# Editing a minibinder against a DUF929 family protein

The target is a DUF929 family protein from Ferrimicrobium sp., possibly a single domain of it. Its binding site is mostly helical and combines aromatic and aliphatic side chains with polar and charged ones.

Target sequence: YVGAEFCPYCAAERWAIVGALSKFGTFKGLELMESSSTDVYPNTNTFSFLHASYSSPYLSLVTREIETRTHAPLQTLTTKENDLLQSYDVPPYVPSTQYDGSIPFVDFANKFVIDGASYSPQVLAGLNWQTIAATLSDPTSPVAQSIGGAVNEITATVCVMTHNQPGSVCKTSLIQSLQKKL

Starting binder, 72 residues: MRFKLEELLEALEGLTPEEAVLKALREVQAHKDEMTPEEKEEVTRRLKEWFDEHFGDLMIIPVEILVEAALR

Predicted starting complex, target first:
């Protein structure tokens, strides 16, 4: 994962990454934050990966937040990570009509990539953190449908990488159906 | 006012999943500076157990992640 703290699309995607990867392991030290106040989707409430850790028997997670919410430099990509962006955050792996080199960017073991947010941060607009977190428990809400859909897509992708392990997560009809569309 | 976990758990009884999450997160976040790290761990564990018992299949994000973040 490569993103930035200013970016509302990264803010939206972090909800889905947390939801999906929590099925395979444990996050610790997730903090609350808001994206930039000067964006088209300002002050999008989310988690921060900056001081967080993730542990899993099935996969490793590497996160980079390249800029603060005010566009100051934050974390630096390694040469390898920058090579991944140069190789895979471009056509044909992302559409040429999308923002080349754009964030959020997620690489799945050099087999799959996500470029951009899996859902619009507009569904989070004007909602504080507690409201977003609570509304996720209402499966009919636009927030739960957007984040839940993104969680299922990421989960399906991870299940391909783990050879459907654990079975309790991966061997559902929904996740198996989503894998066929990859 | 000092945080009392048992009073919170009683207040969650009979709420919808959304109402229960909202009340729990608001209460723990409002009182986080009154808790030691050990108290925060105990509150997180007790709320996880309560939500798993009452609403386990409805949580897109594990409640312990939400509570831990609210207490930071």
């Amino acid at each position: 994962y490569v993103g930035a703290e200013f970016c509302p699309y990264c803010a939206a995607e972090r909800w889905a990454i947390v939801g999906a990867l929590s099925k395979f392991g444990t996050f610790k030290g997730l903090e609350l934050m808001e994206s930039s106040s000067t964006d088209v989707y300002p002050n999008t409430n989310t988690f921060s990966f900056l001081h967080a850790s993730y542990s899993s028997p099935y996969l490793s997670l590497v996160t980079r937040e390249i800029e603060t919410r005010t566009h100051a430099p934050l974390q630096t990509l390694t040469t390898k990570e920058n090579d991944l962006l140069q190789s895979y955050d471009v056509p044909p792996y992302v559409p040429s009509t999308q923002y080349d080199g754009s964030i959020p960017f997620v690489d799945f073991a050099n087999k799959f990539v996500i470029d951009g947010a899996s859902y619009s941060p507009q569904v989070l607009a004007g909602l504080n953190w507690q409201t977003i977190a609570a509304t996720l428990s209402d499966p009919t809400s636009p927030v739960a449908q957007s984040i839940g859909g993104a969680v299922n897509e990421i989960t399906a992708t991870v299940c391909v990488m783990t050879h459907n392990q654990p079975g309790s997560v991966c061997k559902t009809s929904l996740i198996q159906s989503l894998q066929k569309k990859l | 006012m000092r945080f009392k976990l048992e009073e919170l758990l009683e207040a969650l009884e009979g709420l919808t999943p959304e109402e229960a999450v909202l009340k729990a997160l608001r209460e723990v976040q409002a009182h986080k500076d009154e808790m030691t790290p050990e108290e925060k761990e105990e509150v997180t564990r007790r709320l996880k157990e309560w939500f798993d018992e009452h609403f386990g299949d409805l949580m897109i994000i594990p409640v312990e992640i939400l509570v831990e973040a609210a207490l930071r």

All structures and binding effects here are computed, so they are plausible estimates rather than measurements. Each step edits the working design, meaning the best binder so far. Residues belong to the binder unless marked as the target's.

## Step 1

What follows from R to K at position 72, the binder's last residue?

Predicted affinity is about unchanged, and the edit is dropped. Lysine still lies against target G29 and E31 but loses arginine's salt bridge to the latter, suggesting that this bridge adds little.

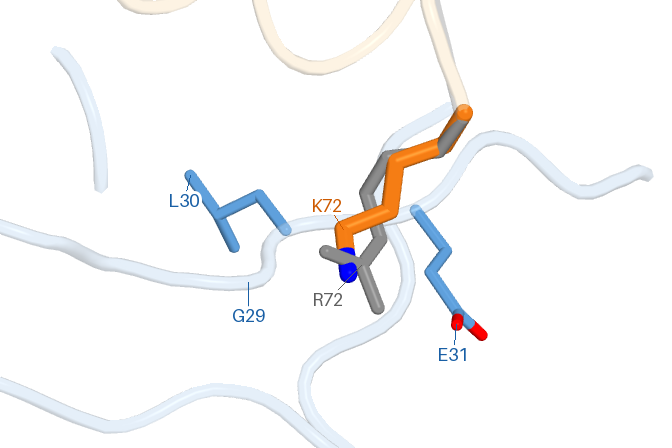
R to K at position 72, with the old side chain gray, the new one orange, and target G29, L30 and E31 blue. These views use one predicted model apiece and draw its polar contacts as dashes; some don't hold up in repeat predictions, and the text doesn't count them.

## Step 2

What does L to S at position 58, in a loop, do?

Computed binding stays about level, so leucine remains. It only grazes target L136 and S137, and the smaller serine makes no lasting contact. I65 also loses touch with target V18 and F27, at no evident cost.

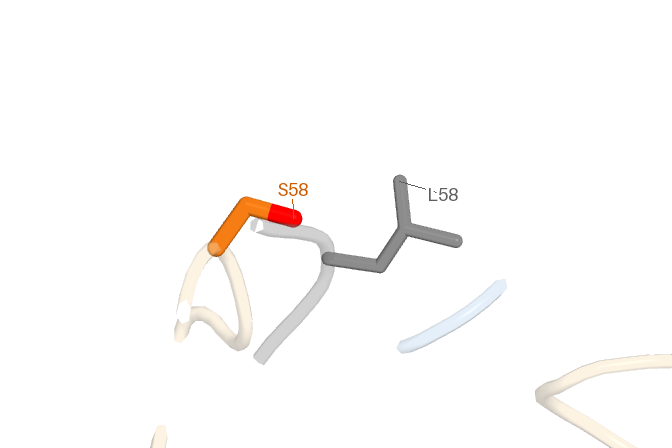
L to S at position 58, with no target residue near enough to draw.

## Step 3

How does the binder fare with E to I at position 18, in helix 2, and R to F at position 72?

Predicted affinity falls sharply, and both edits are discarded. Isoleucine stays beside target A134 but cannot make glutamate's hydrogen bond to target T135. Phenylalanine gives up target G29 and E31, and I65 leaves target V18 and F27. Either edit could be responsible.

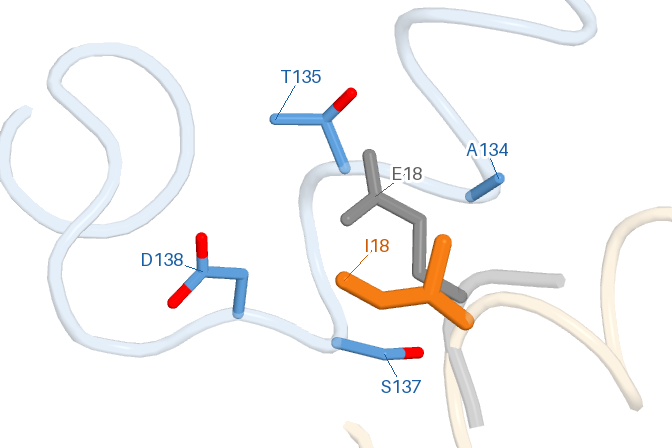
E to I at position 18, with target A134, T135, S137 and D138.

## Step 4

What comes of P to S at position 62, in a loop, and L to K at position 66, in helix 4?

The pair brings a large predicted loss and is dropped. P62 ordinarily rests against target S22, and L66 against target W129 and A133. The variant cannot be placed reliably, so its contacts are unknown. A looser loop or a charge on a hydrophobic patch could each be at fault.

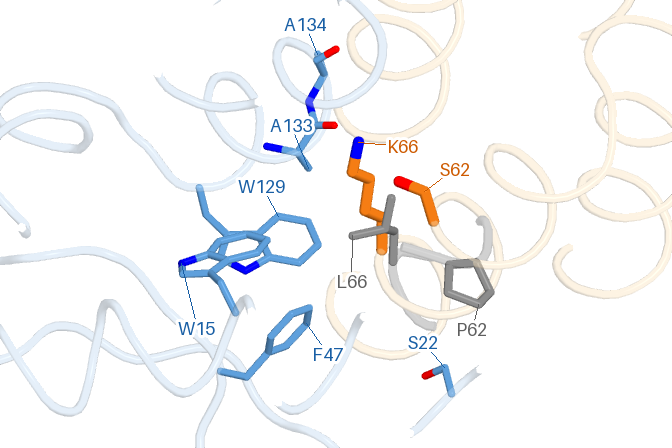
P to S at position 62 and L to K at position 66, overlaid on the working design's pose near target S22, W129 and A133.

## Step 5

What happens with E to L at position 18 and I to M at position 65, in helix 4?

Computed binding goes down, so neither is kept. Leucine still touches target A134 and T135, without the hydrogen bond. Methionine retains target F27 but loses target V18 and F47. Either the missing polar link or the reduced packing may matter.

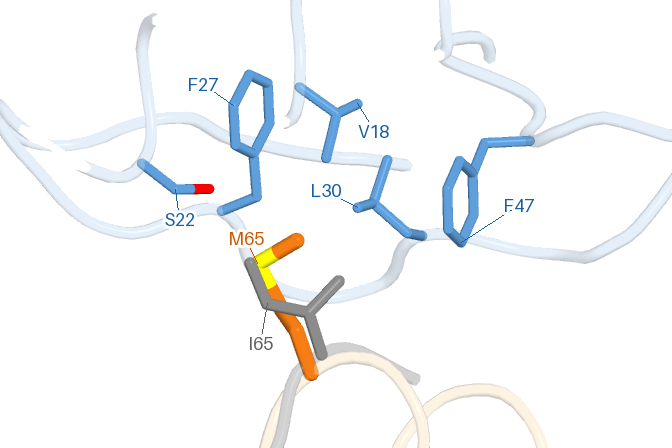
I to M at position 65, with target V18, F27 and F47.

## Step 6

What is the effect of L to I at position 5, in helix 1, and L to M at position 15, in a loop?

Predicted affinity hardly moves, and the working design stands. Both edits preserve hydrophobic character, and neither position steadily touches the target before or after.

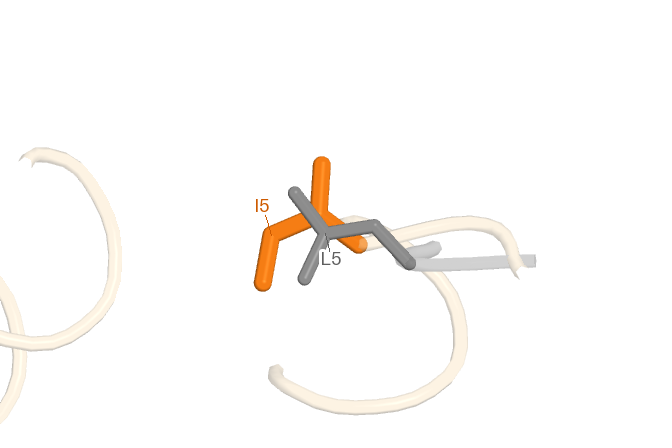
L to I at position 5, with no target residue within drawing range.

## Step 7

What does L to Y at position 58 do?

It is predicted to strengthen binding and enters the working design. Where leucine only brushes target L136 and S137, tyrosine settles against target P139. Aromatic rings often stack well on proline, which may explain why tyrosine helps where serine makes no difference.

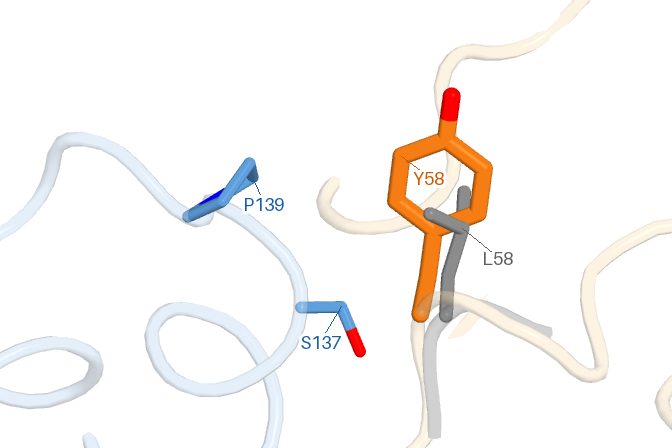
L to Y at position 58, with target S137 and P139.

## Step 8

How does L to M at position 66 turn out?

Computed binding is much the same, and leucine stays. Methionine keeps target W129 and A133 and also reaches target W15 and F47. Meanwhile V21 gains target A133 and I65 loses target F27. A similarly sized hydrophobic side chain seems acceptable, but extra contacts need not raise predicted affinity.

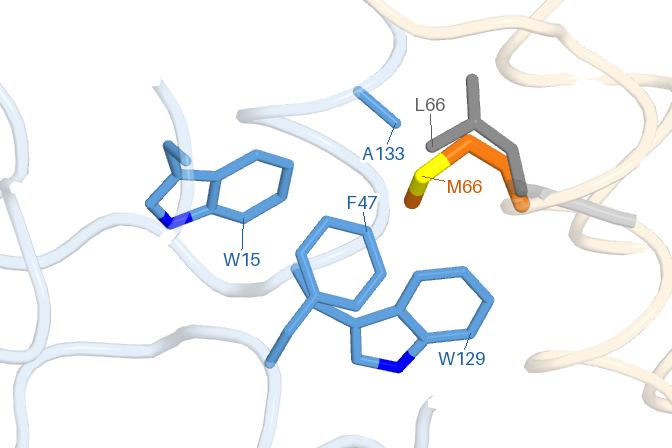
L to M at position 66, with target W15, F47, W129 and A133.

## Step 9

What about L to M at position 15 alone?

There is no clear predicted gain or loss, so the edit is left out. As in step 6, neither side chain engages the target.

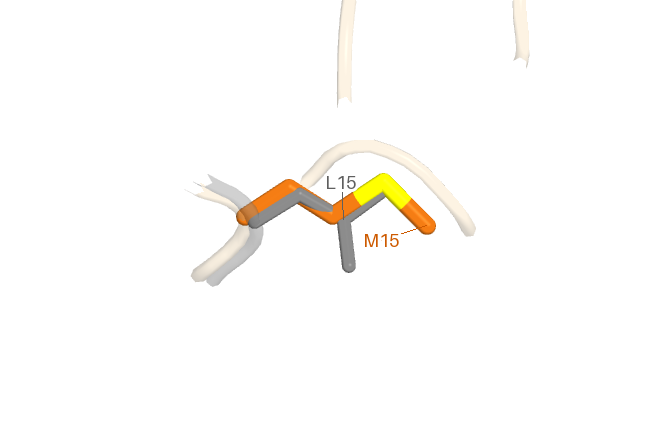
L to M at position 15, with no target residue close enough to show.

## Step 10

What follows from P to S at position 17, in helix 2, and L to R at position 66?

Predicted affinity falls steeply, and both are rejected. Position 17 skims target S137 either way. Arginine stays against target W129 and A133, adding hydrogen bonds to the latter's backbone and to target S137, while I60, I61 and E68 also gain contacts. These additions do not explain the loss, though partly burying a charge may cost more than they repay.

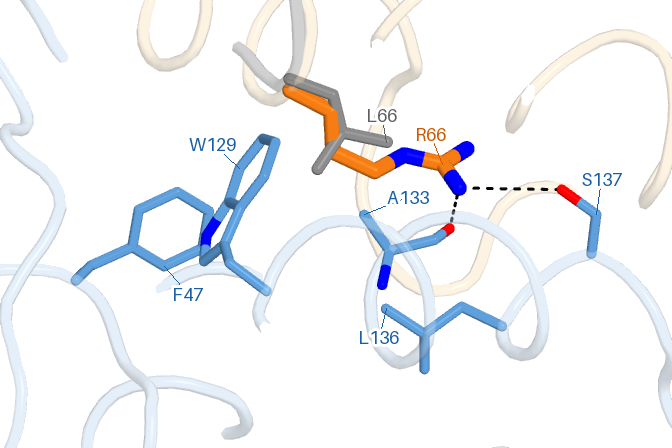
L to R at position 66, with target W129, A133 and S137.

## Step 11

How does the binder respond to P to T at position 17 and A to Y at position 69, in helix 4?

Computed binding goes far down, and neither edit stays. Threonine sits more firmly against target S137, and tyrosine adds target E31 to alanine's contacts with target L32 and W129. However, I65 loses target V18 and F27, and R72 packs less against target E31. The bulky ring may displace its neighbors, although losing proline could also matter.

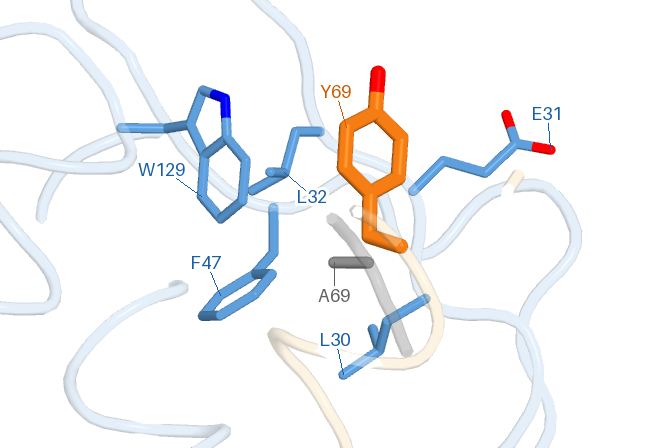
A to Y at position 69, with target E31, L32 and W129.

## Step 12

What comes of E to T at position 18 and I to L at position 65?

Predicted affinity holds roughly steady, leaving the working design unchanged. Threonine trades the hydrogen bond to target T135 for bonds to target S137 and the backbone of target A134. Leucine keeps target F27 and L30 but loses target V18 and F47. Position 18 may accept different hydrogen-bond partners.

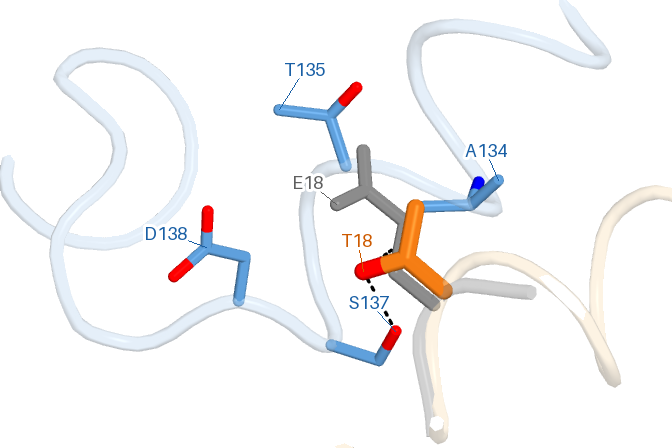
E to T at position 18, with target A134, T135 and S137.

## Step 13

What does V to D at position 21, in helix 2, do?

It is predicted to weaken binding greatly, so valine stays. Both side chains touch target A134, and aspartate adds a hydrogen bond to target S137. That bond probably cannot pay for stripping water from a carboxylate beside a nonpolar methyl group.

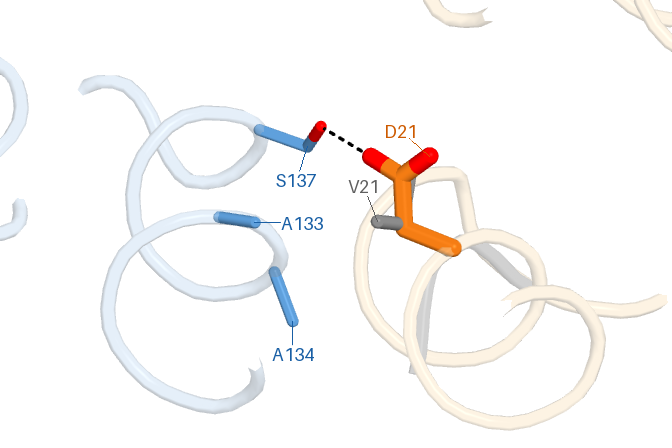
V to D at position 21, with target A133, A134 and S137.

## Step 14

What happens with L to I at position 22, in helix 2, and L to V at position 66?

A large predicted loss follows, and both leucines remain. Isoleucine preserves the contacts with target Q130 and A134, whereas the shorter valine keeps target A133 but no longer reaches target W129. Losing that ring is a plausible cause, though the edits are not separated.

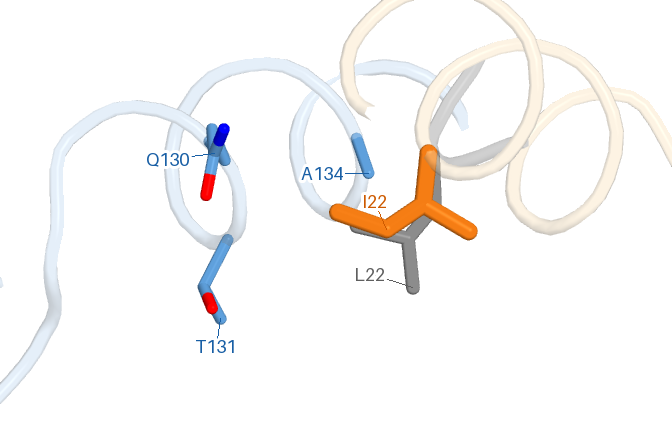
L to I at position 22, with target Q130, T131 and A134.

## Step 15

What is the effect of R to K at position 26, in helix 2, and P to M at position 62?

Predicted affinity is much lower, and the pair is discarded. Beforehand, R26 only brushes target Q130 and P62 meets target S22. Afterward, no dependable arrangement emerges from which to read contacts. Step 4 also removes this proline and also defies placement, hinting that its rigidity shapes the loop.

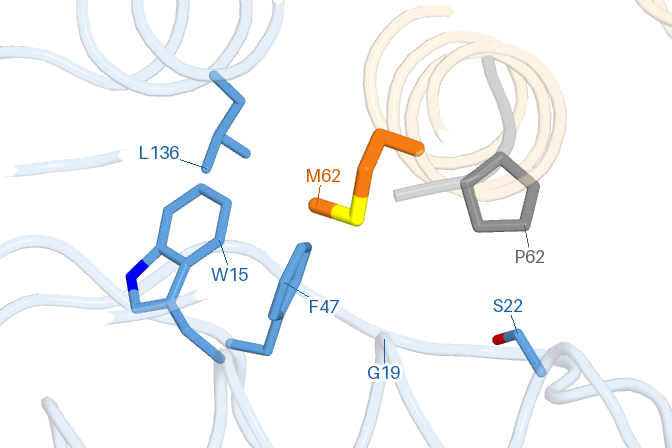
P to M at position 62, with target W15, G19 and S22.

## Step 16

How do E to Q at position 18 and Q to L at position 29, both in helix 2, turn out?

Predicted affinity rises, and both join the working design. Glutamine keeps the hydrogen bond to target T135 while removing a negative charge near target D138. Leucine replaces a hydrogen bond to target Q130 with packing against it. L25 and I61 gain contacts as I65 loses some. Relief of repulsion and better packing may both contribute.

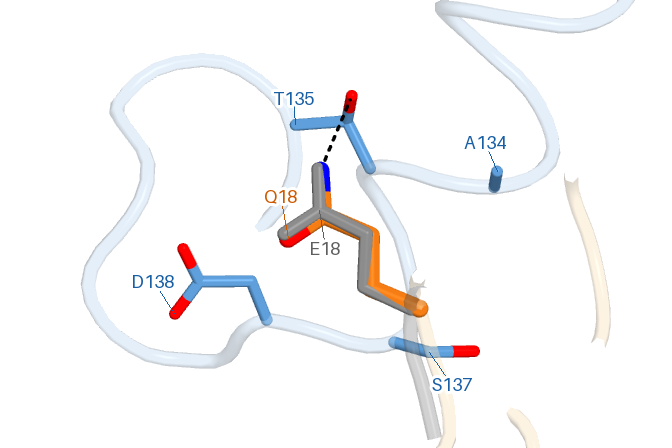
E to Q at position 18, with target A134, T135 and D138.

## Step 17

What follows from K to R at position 4, in a loop, and I to V at position 65?

Computed binding goes up, and both are carried forward. Position 4 has no stable target contact either way. Valine, like isoleucine, lightly touches target V18, S22 and L30, and I60 gains target G148. The smaller side chain might let the nearby loop settle, but the contacts offer no clear explanation.

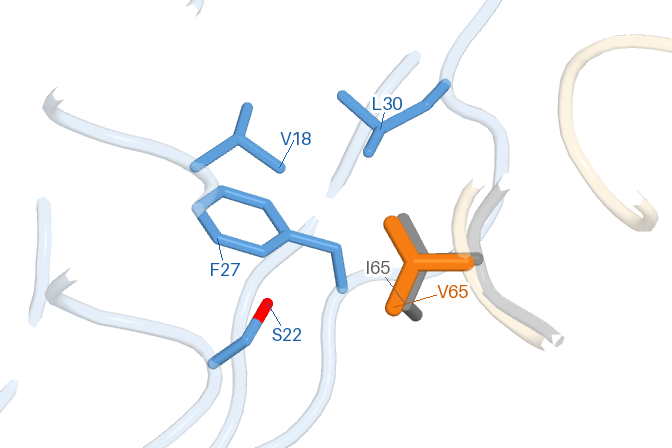
I to V at position 65, with target V18, S22, F27 and L30.

## Step 18

What comes of L to F at position 29 and L to S at position 66?

The pair is predicted to weaken binding severely and is dropped. Position 29 shifts from target Q130 to target W129, while serine retains only faint contact with target W129 and A133. Lost hydrophobic packing at position 66 would fit earlier steps, though phenylalanine may share the blame.

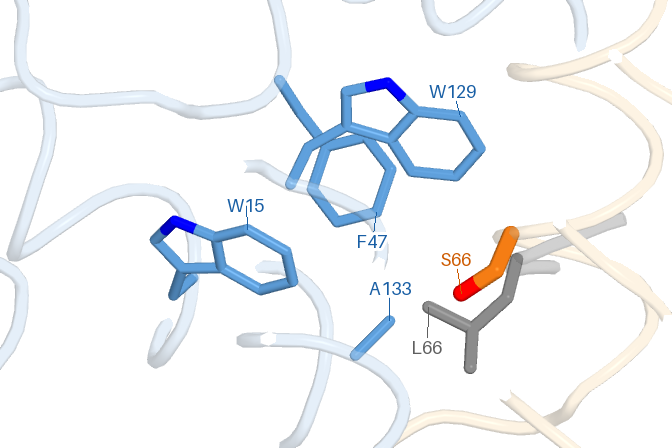
L to S at position 66, with target F47, W129 and A133.

## The final design

The best design overall comes from step 17, with a confidently modelled interface and much higher predicted affinity than the start. It carries K to R at position 4, E to Q at position 18, Q to L at position 29, L to Y at position 58 and I to V at position 65.

Final sequence: MRFRLEELLEALEGLTPQEAVLKALREVLAHKDEMTPEEKEEVTRRLKEWFDEHFGDYMIIPVEVLVEAALR

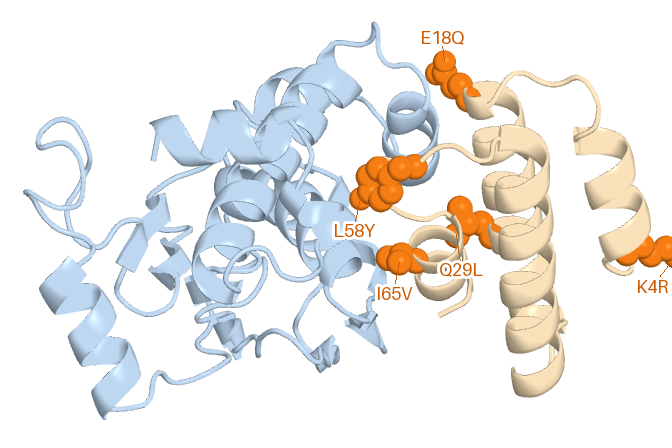
The final complex, with the target pale blue, the binder pale orange and side chains that differ from the start as orange spheres.

## What this target wants from a binder

The predictions favor a largely hydrophobic interface. In helix 2, V21, L22, L25 and L29 together cover target W129, Q130 and A134, while position 18 seems best served by a neutral side chain that can hydrogen-bond. In the loop, they favor tyrosine at position 58 and keeping P62. I60 and I61, though never edited, cover a patch that includes target W15, V18 and L136.

In helix 4, the predictions favor leucine or methionine at position 66 against target W129, a modest aliphatic side chain at position 65 and alanine at position 69. Arginine or lysine serves at position 72.

The clearest thing to avoid is aspartate at position 21. Paired edits also argue, less directly, against charged or short side chains at position 66, purely hydrophobic ones at position 18, bulk at position 69 and replacing P17 or P62.